Scientist: The target is a Uma2 family endonuclease from an unclassified Streptomyces, with this sequence: MPASNAERSGPLEHQQFAVRMRNALEADARRATRDELQVEVETNVFFKPDKSSFLTPDFLVRRGLPGADAFADDTVLVGEVVSGPHNHRLDRRMYRYAEAGVPWYWQVELDPNKAWDVTAVRAYELFTVDQSGHTVKPLRPTAYVRVGEWEPGDLGIEFPEPFAMSVSWEDLAF

The starting design is a minibinder of 73 residues: MSEEEKKQKAIRILFREYYEALRRGRKWDAKIAAEVILYVSQNDEPVEESAEKHEKATPYGARLAKLVREGLR

Computed backbone of the complex, before any changes:
């Protein structure tokens, strides 16, 4: 019998968590927003119309009908589940989503040493300036900025964008 | 309060103002707020100095700088 997912640094636990997040967000997406939002897991986000370039976030929220492909232009939020030290692969994925113009990037931190408990959820919004406008210019005209963070001491996630969300830690617990 | 904590608090203040401007249809104000958010997030200088650089540009920029200073007290 192969080693448990915990011993293999658990992409399985990331997938299991993503399903819980999808379930928690789906009701809010349907209730609060009227634009046929889909909350999906294990779904490629295509960066080009010919589907030659993509990434597969742990979860996402997109506009469109069920069963349609997820293209970056229709994707409103991508989420990544992390459980180890920061690494350059995570940075490259975040930059790729920013380059594609995905408005929201969420990072969920799990602790494999504490039964995969959530330790933080971080919300980043993509900001863009399309002209200087002023004498003070940012180093990068487009970047994700962390605008929200939730930890176990909070009651859960309450956030008004990209749609009204209210997610309890009980909804996300294994 | 560490400088990183000040920066995050400033960004939360600016984020609130950004969405207030959007909610009220104040598109120019929202653009100014977005520029301040990006600048503050990307610079290592003290957050108060970053906010002050926008203070002379527009009356709204001055308001944002004031709100940041008041919120960091």
């Amino acid at each position: 019998m192969p080693a448990s997912n915990a011993e293999r640094s658990g992409p399985l636990e990331h997938q299991q968590f993503a399903v819980r997040m999808r379930n928690a967000l789906e009701a809010d997406a349907r209730r609060a927003t009227r634009d046929e939002l889909q909350v999906e897991v294990e779904t490629n986000v295509f960066f080009k119309p010919d589907k030659s370039s993509f990434l597969t976030p742990d979860f996402l929220v997109r506009r469109g009908l069920p069963g349609a492909d997820a293209f970056a232009d229709d994707t409103v939020l991508v989420g990544e589940v992390v459980s180890g030290p920061h690494n350059h692969r995570l940075d490259r994925r975040m930059y790729r989503y920013a380059e594609a113009g995905v408005p929201w990037y969420w990072q969920v931190e799990l602790d494999p040493n504490k039964a995969w408990d959530v330790t933080a959820v971080r919300a980043y919004e993509l900001f863009t300036v399309d002209q200087s406008g002023h004498t003070v210019k940012p180093l990068r005209p487009t970047a994700y900025v962390r605008v929200g963070e939730w930890e176990p001491g909070d009651l859960g996630i309450e956030f008004p964008e990209p749609f009204a969300m209210s997610v309890s830690w009980e909804d996300l617990a294994f | 309060m560490s400088e990183e904590e000040k920066k995050q608090k400033a960004i939360r203040i600016l984020f609130r103002e950004y969405y207030e401007a959007l909610r009220r249809g104040r598109k120019w104000d929202a653009k100014i707020a977005a520029e301040v958010i990006l600048y503050v997030s990307q610079n290592d200088e003290p957050v108060e100095e970053s906010a002050e650089k926008h203070e002379k540009a527009t009356p709204y920029g001055a308001r944002l700088a004031k709100l940041v200073r008041e919120g960091l007290r």

Colleague: Every structure and outcome here is predicted, and none comes from measurement.

Scientist: In the first trial, how does the binder replacement K31E rank against the starting design?

Colleague: The variant is predicted to bind more strongly and becomes the running best. K31, on the binder's second helix, has no stable contact with the target. E31 rests against target V129 and hydrogen bonds to the backbone of target D130, while binder L38 gains contact with target P141. A hold on the D130 loop plausibly explains the gain.

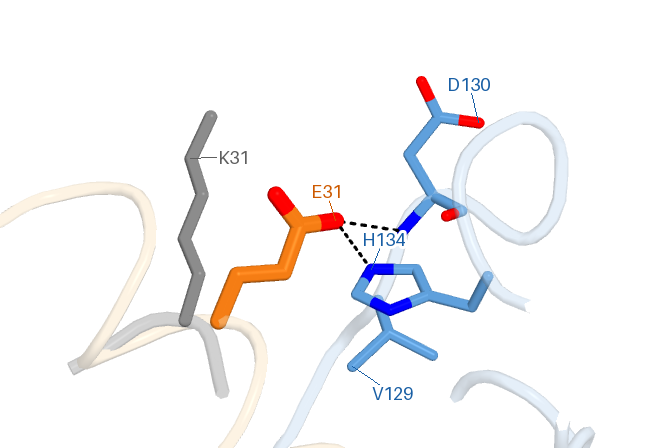
K31E beside target V129, D130 and H134, with the old side chain gray, the new one orange and target residues blue. Here and below, any dashes link polar atoms that lie close in one sampled model; the discussion ignores those that don't recur across predictions.

Scientist: True or false: adding F15R would boost the predicted affinity.

Colleague: True, computed affinity goes up, and F15R is carried forward. F15, on the binder's first helix, lies against target W104, V147 and F159. Arginine keeps only V147 of these but forms a salt bridge with target E125. Pairing with that acidic side chain seems to outweigh both the lost aromatic packing and a lost contact between binder Y19 and target E161.

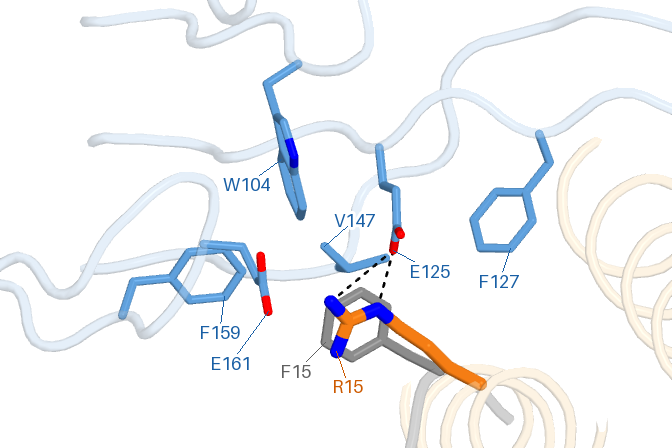
F15R among target W104, E125, V147 and F159.

Scientist: What consequence does W28E have for binding?

Colleague: Essentially none is predicted, so the running best keeps W28. This tryptophan on the second helix touches target H134, whereas glutamate finds no lasting partner. Binder K53 also loses touch with target V136. Apparently neither contact contributes much.

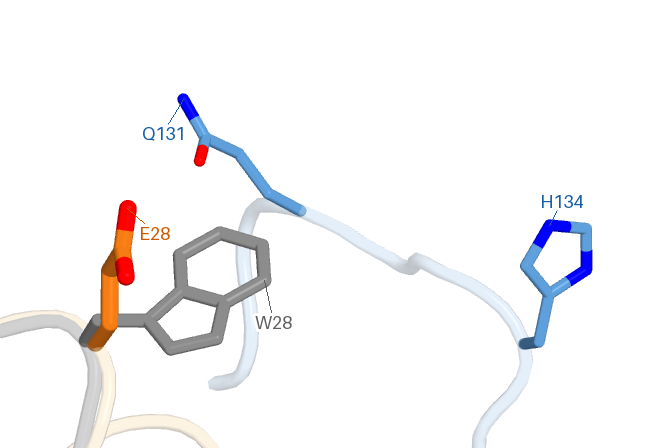
W28E near target Q131 and H134.

Scientist: Rank Q42W against the running best. Which is expected to bind more strongly?

Colleague: The running best is, so Q42 stays. From the binder's second helix, glutamine hydrogen bonds to the backbone of target loop residues L139 and R140. Tryptophan still leans on target R140, reaches A143 and bonds to the backbone of Y144, but gives up the original hydrogen bonds. An amide can both donate and accept such bonds, which probably suits this loop better than a bulky ring.

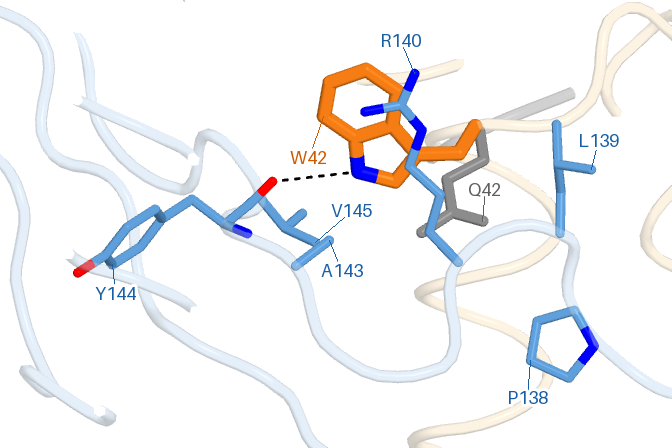
Q42W with target L139, R140, A143 and Y144.

Scientist: True or false: S41A would raise the modelled affinity.

Colleague: False; modelled affinity stays about level, and S41 is retained. Serine and alanine at this second-helix position both sit against target V145, so the hydroxyl appears dispensable. Binder R15 picks up contact with target F127, without evident benefit.

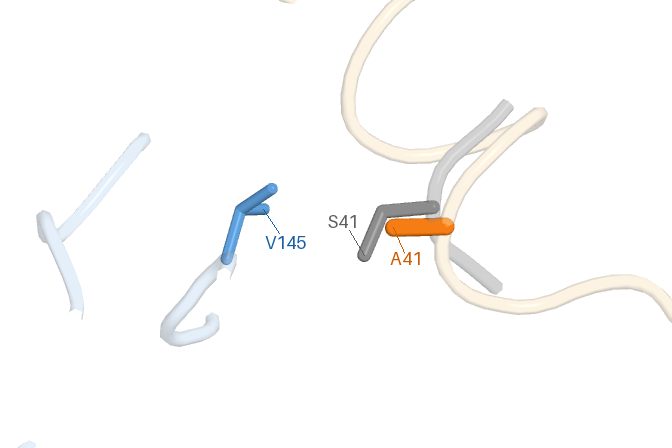
S41A next to target V145.

Scientist: What does E31R do to binding?

Colleague: Predicted binding is much the same, so E31 remains. Arginine loses the packing against target V129, and binder K53 parts from target V136, but the hydrogen bond to the target's D130 backbone survives. Since opposite charges fare alike, the earlier gain over lysine probably reflects that bond more than the charge.

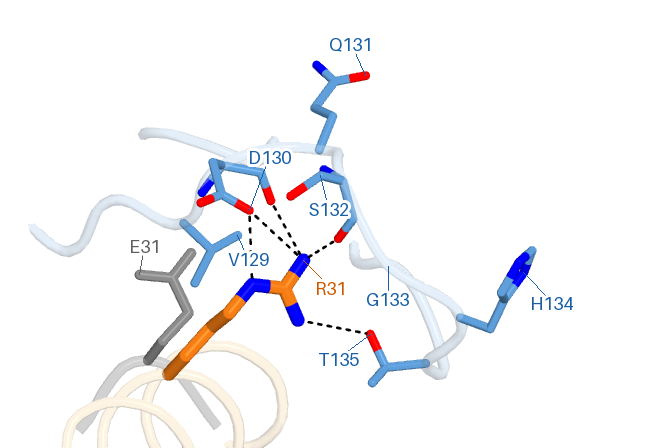
E31R alongside the target stretch from V129 to T135.

Scientist: Which ranks higher, I11Y or the running best?

Colleague: Neither; they look equivalent in the predictions, and I11 is kept. Both side chains reach from the binder's first helix to V145 on a target strand. With tyrosine, binder Q8 bonds to the backbone of target R146 and binder R15 meets target F127, while binder Y19 loses its packing against target E125. The ring seems an adequate substitute for isoleucine's nonpolar surface.

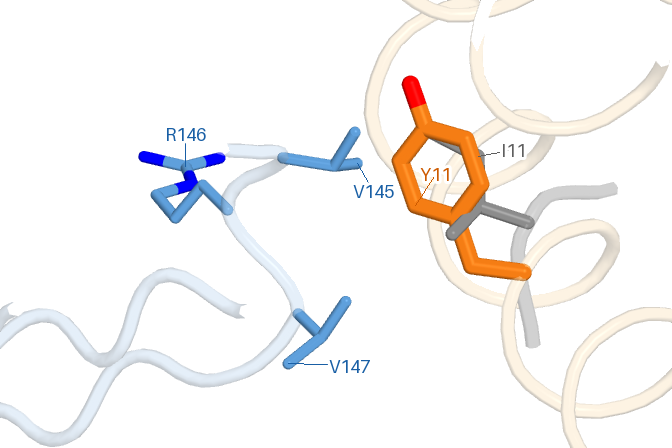
I11Y beside target V145, R146 and V147.

Scientist: True or false: I11E would increase the computed affinity.

Colleague: False; computed affinity falls sharply, and I11 stays. Glutamate still touches target V145, but binder I37 and S41 no longer do, and the salt bridge from binder E4 to target R146 disappears. New contacts from binder Q8, R15 and E35, to target R146, F127 and H134 respectively, do not compensate. Given that isoleucine and tyrosine both fit, the likely problem is a charge, costly to strip of water, disturbing a hydrophobic patch.

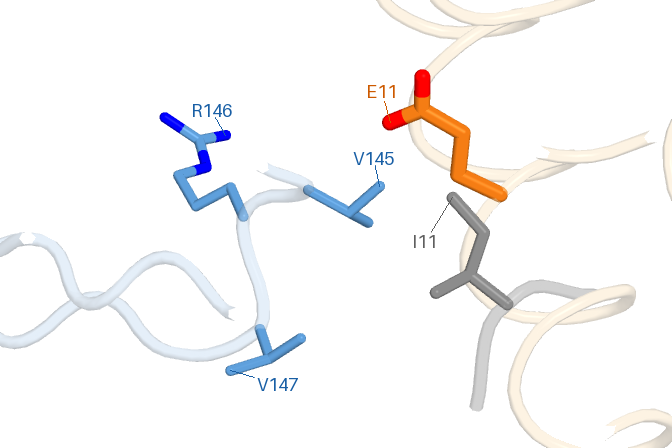
I11E beside target V145, R146 and V147.

Scientist: What consequence does R15H+I37V have?

Colleague: Binding is predicted to weaken, so neither replacement is adopted. Histidine contacts target F127 and V147, but offers target E125 a hydrogen bond in place of arginine's salt bridge. On the second helix, the smaller valine keeps isoleucine's contacts with target F127 and V145. Binder Y19 also gains contact with target E161, and binder A34 with target F127. Lost charge pairing or looser packing could be responsible, and this trial cannot separate them.

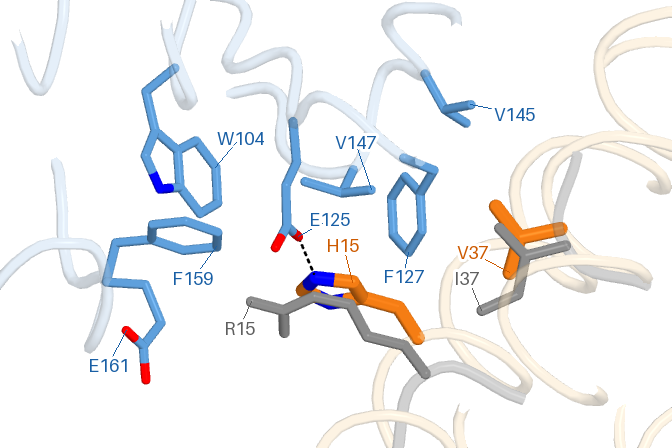
R15H+I37V among target E125, F127, V145 and V147.

Scientist: How does E35G+V36F rank against the running best?

Colleague: The variant is predicted to bind more strongly, and both second-helix replacements are carried forward. E35 lies against target H134 and hydrogen bonds to it, while glycine only grazes target V129, H134 and P138. Neither valine nor phenylalanine at binder position 36 engages the target consistently. Elsewhere, binder E31 gains a hydrogen bond to target H134, binder W28 meets target G133, and binder R15 meets target F127. Removing a side chain might let this part of the target settle closer, but the contacts leave the cause open, and neither replacement can be credited alone.

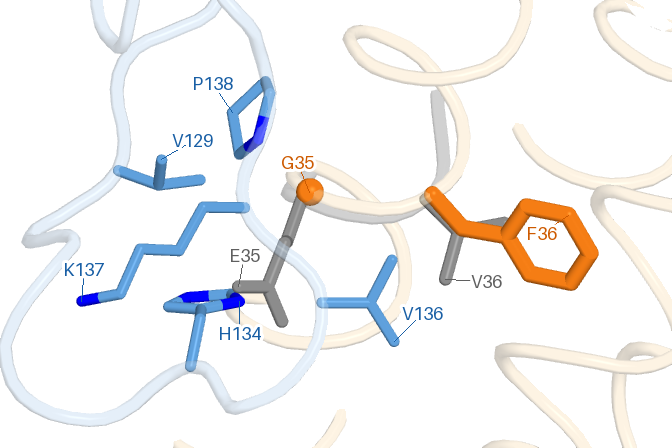
E35G+V36F with target V129, H134 and P138.

Scientist: True or false: Y39I would boost the predicted affinity.

Colleague: False; predicted affinity holds roughly steady, so Y39 remains. From the second helix, tyrosine covers target loop residues V136 and K137, and isoleucine touches those plus P138. Nearby, binder W28 gains packing against target H134 as binder E31 loses it, and binder Q42 loses packing against target L139. The loop seems content with either an aromatic or a branched nonpolar side chain.

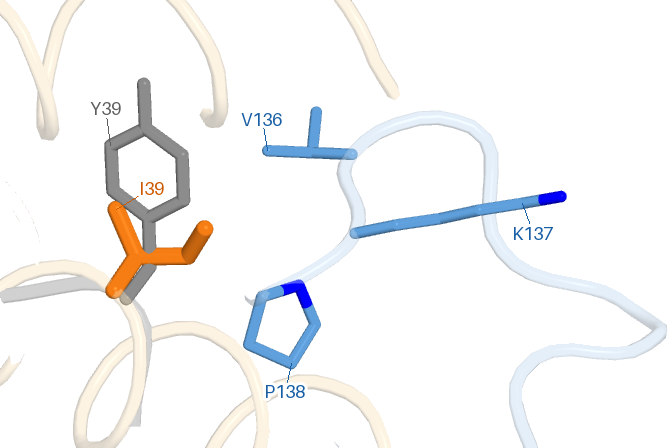
Y39I next to target V136, K137 and P138.

Scientist: How does A34L affect binding?

Colleague: Modelled binding becomes weaker, and the running best keeps A34. This second-helix alanine only brushes target F127, T128 and V129. Leucine makes fuller contact with them, but binder E31 loses its packing against target V129 and H134, along with its hydrogen bond to H134. The larger side chain appears to gain its contacts at a neighbour's expense.

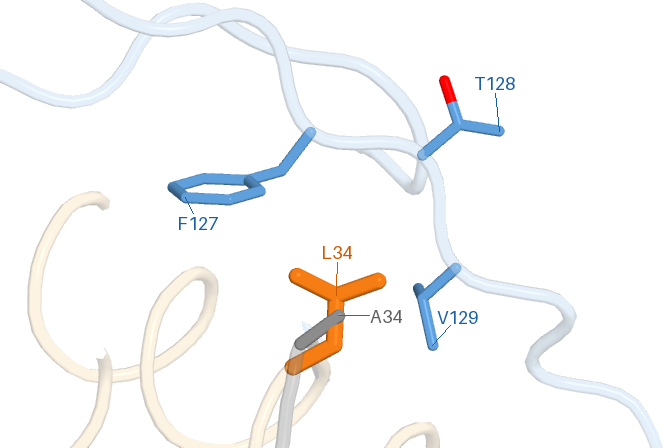
A34L beside target F127, T128 and V129.

Scientist: Rank E31Q against the running best. Which is predicted to bind more tightly?

Colleague: Neither; they come out about equal, and E31 stays. Like glutamate, glutamine touches target V129 and hydrogen bonds to the D130 backbone. It adds a bond to the target's T128 backbone, and bonds to target H134 through its own backbone, though it no longer packs there. Glutamate, arginine and glutamine all reach target D130, supporting the inference that this bond matters more than charge.

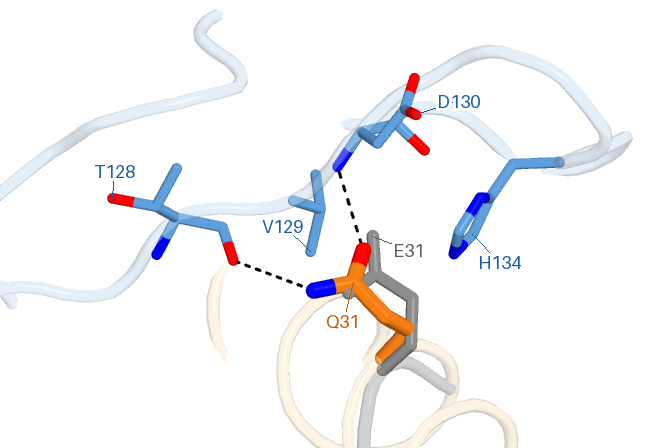
E31Q with target T128, V129, D130 and H134.

Scientist: True or false: K53T would improve the expected affinity.

Colleague: False; expected affinity stays about level, and K53 is retained. On the binder's third helix, threonine touches target V136 as lysine does. Binder W28, E31 and Y39 lose packing against target G133, H134 and K137 respectively, which suggests some slack in these contacts.

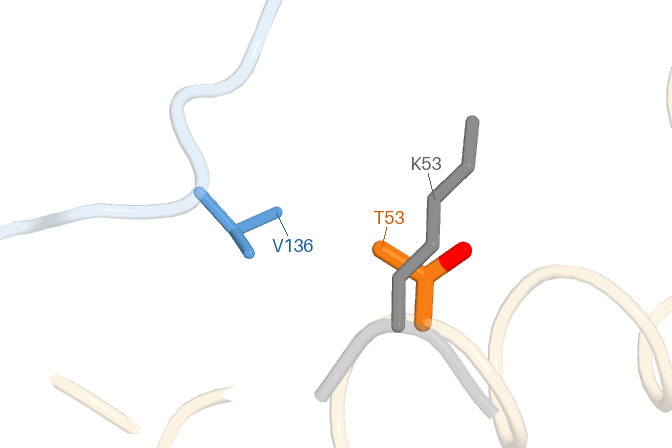
K53T next to target V136.

Scientist: What consequence does Y18D+E31Q have for binding?

Colleague: Predicted binding becomes far weaker, and the pair is not adopted. Y18, on the binder's first helix, rests against target F127, while binder E31 holds target V129, D130 and H134. Neither D18 nor Q31 keeps a stable contact, and the binder shifts on the target. Because E31Q alone makes little difference, suspicion falls on Y18D, which trades an aromatic ring for a short, charged side chain beside a hydrophobic residue. A joint effect remains possible.

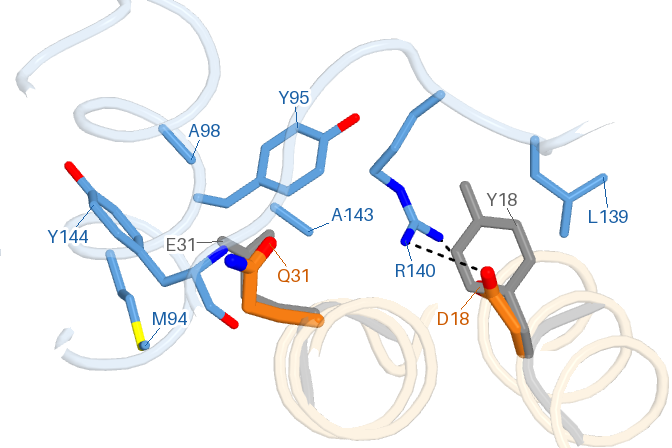
Y18D+E31Q, with the old binder laid onto the new pose, near target M94, Y95, A98, L139, R140, A143 and Y144.

Scientist: Which design is best overall?

Colleague: The one carrying F15R+K31E+E35G+V36F. It ranks far above the starting design, and its interface is predicted with confidence. Its sequence is: MSEEEKKQKAIRILRREYYEALRRGRKWDAEIAAGFILYVSQNDEPVEESAEKHEKATPYGARLAKLVREGLR

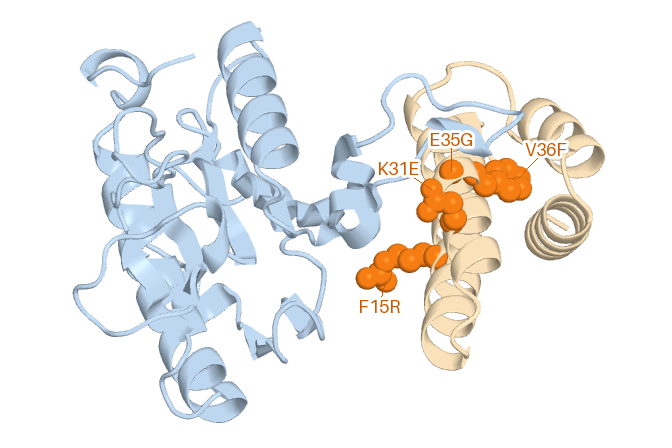
The whole final complex, with the target pale blue, the binder pale orange and the side chains that differ from the start as orange spheres.

Scientist: What does this target want from a binder?

Colleague: The predictions favor nonpolar cover for target strand residues F127 and V145, supplied by binder I11, Y18, I37 and L38. Binder position 11 accepts isoleucine or tyrosine, and position 18 probably benefits from its ring. Around that patch, they favor specific polar partners: arginine at 15 for target E125, glutamine at 42 for the backbone of target L139 and R140, and a side chain at 31 that bonds to the target's D130 backbone, whether glutamate, glutamine or arginine. They also favor a small residue at binder position 34 and the G35 and F36 pair, while positions 28, 39, 41 and 53 tolerate the replacements tried.

The predictions argue most strongly against an acidic residue at binder position 11, and probably at 18. They also disfavor leucine at 34, tryptophan at 42 and R15H+I37V, each of which adds packing somewhere while giving up an existing hydrogen bond or salt bridge.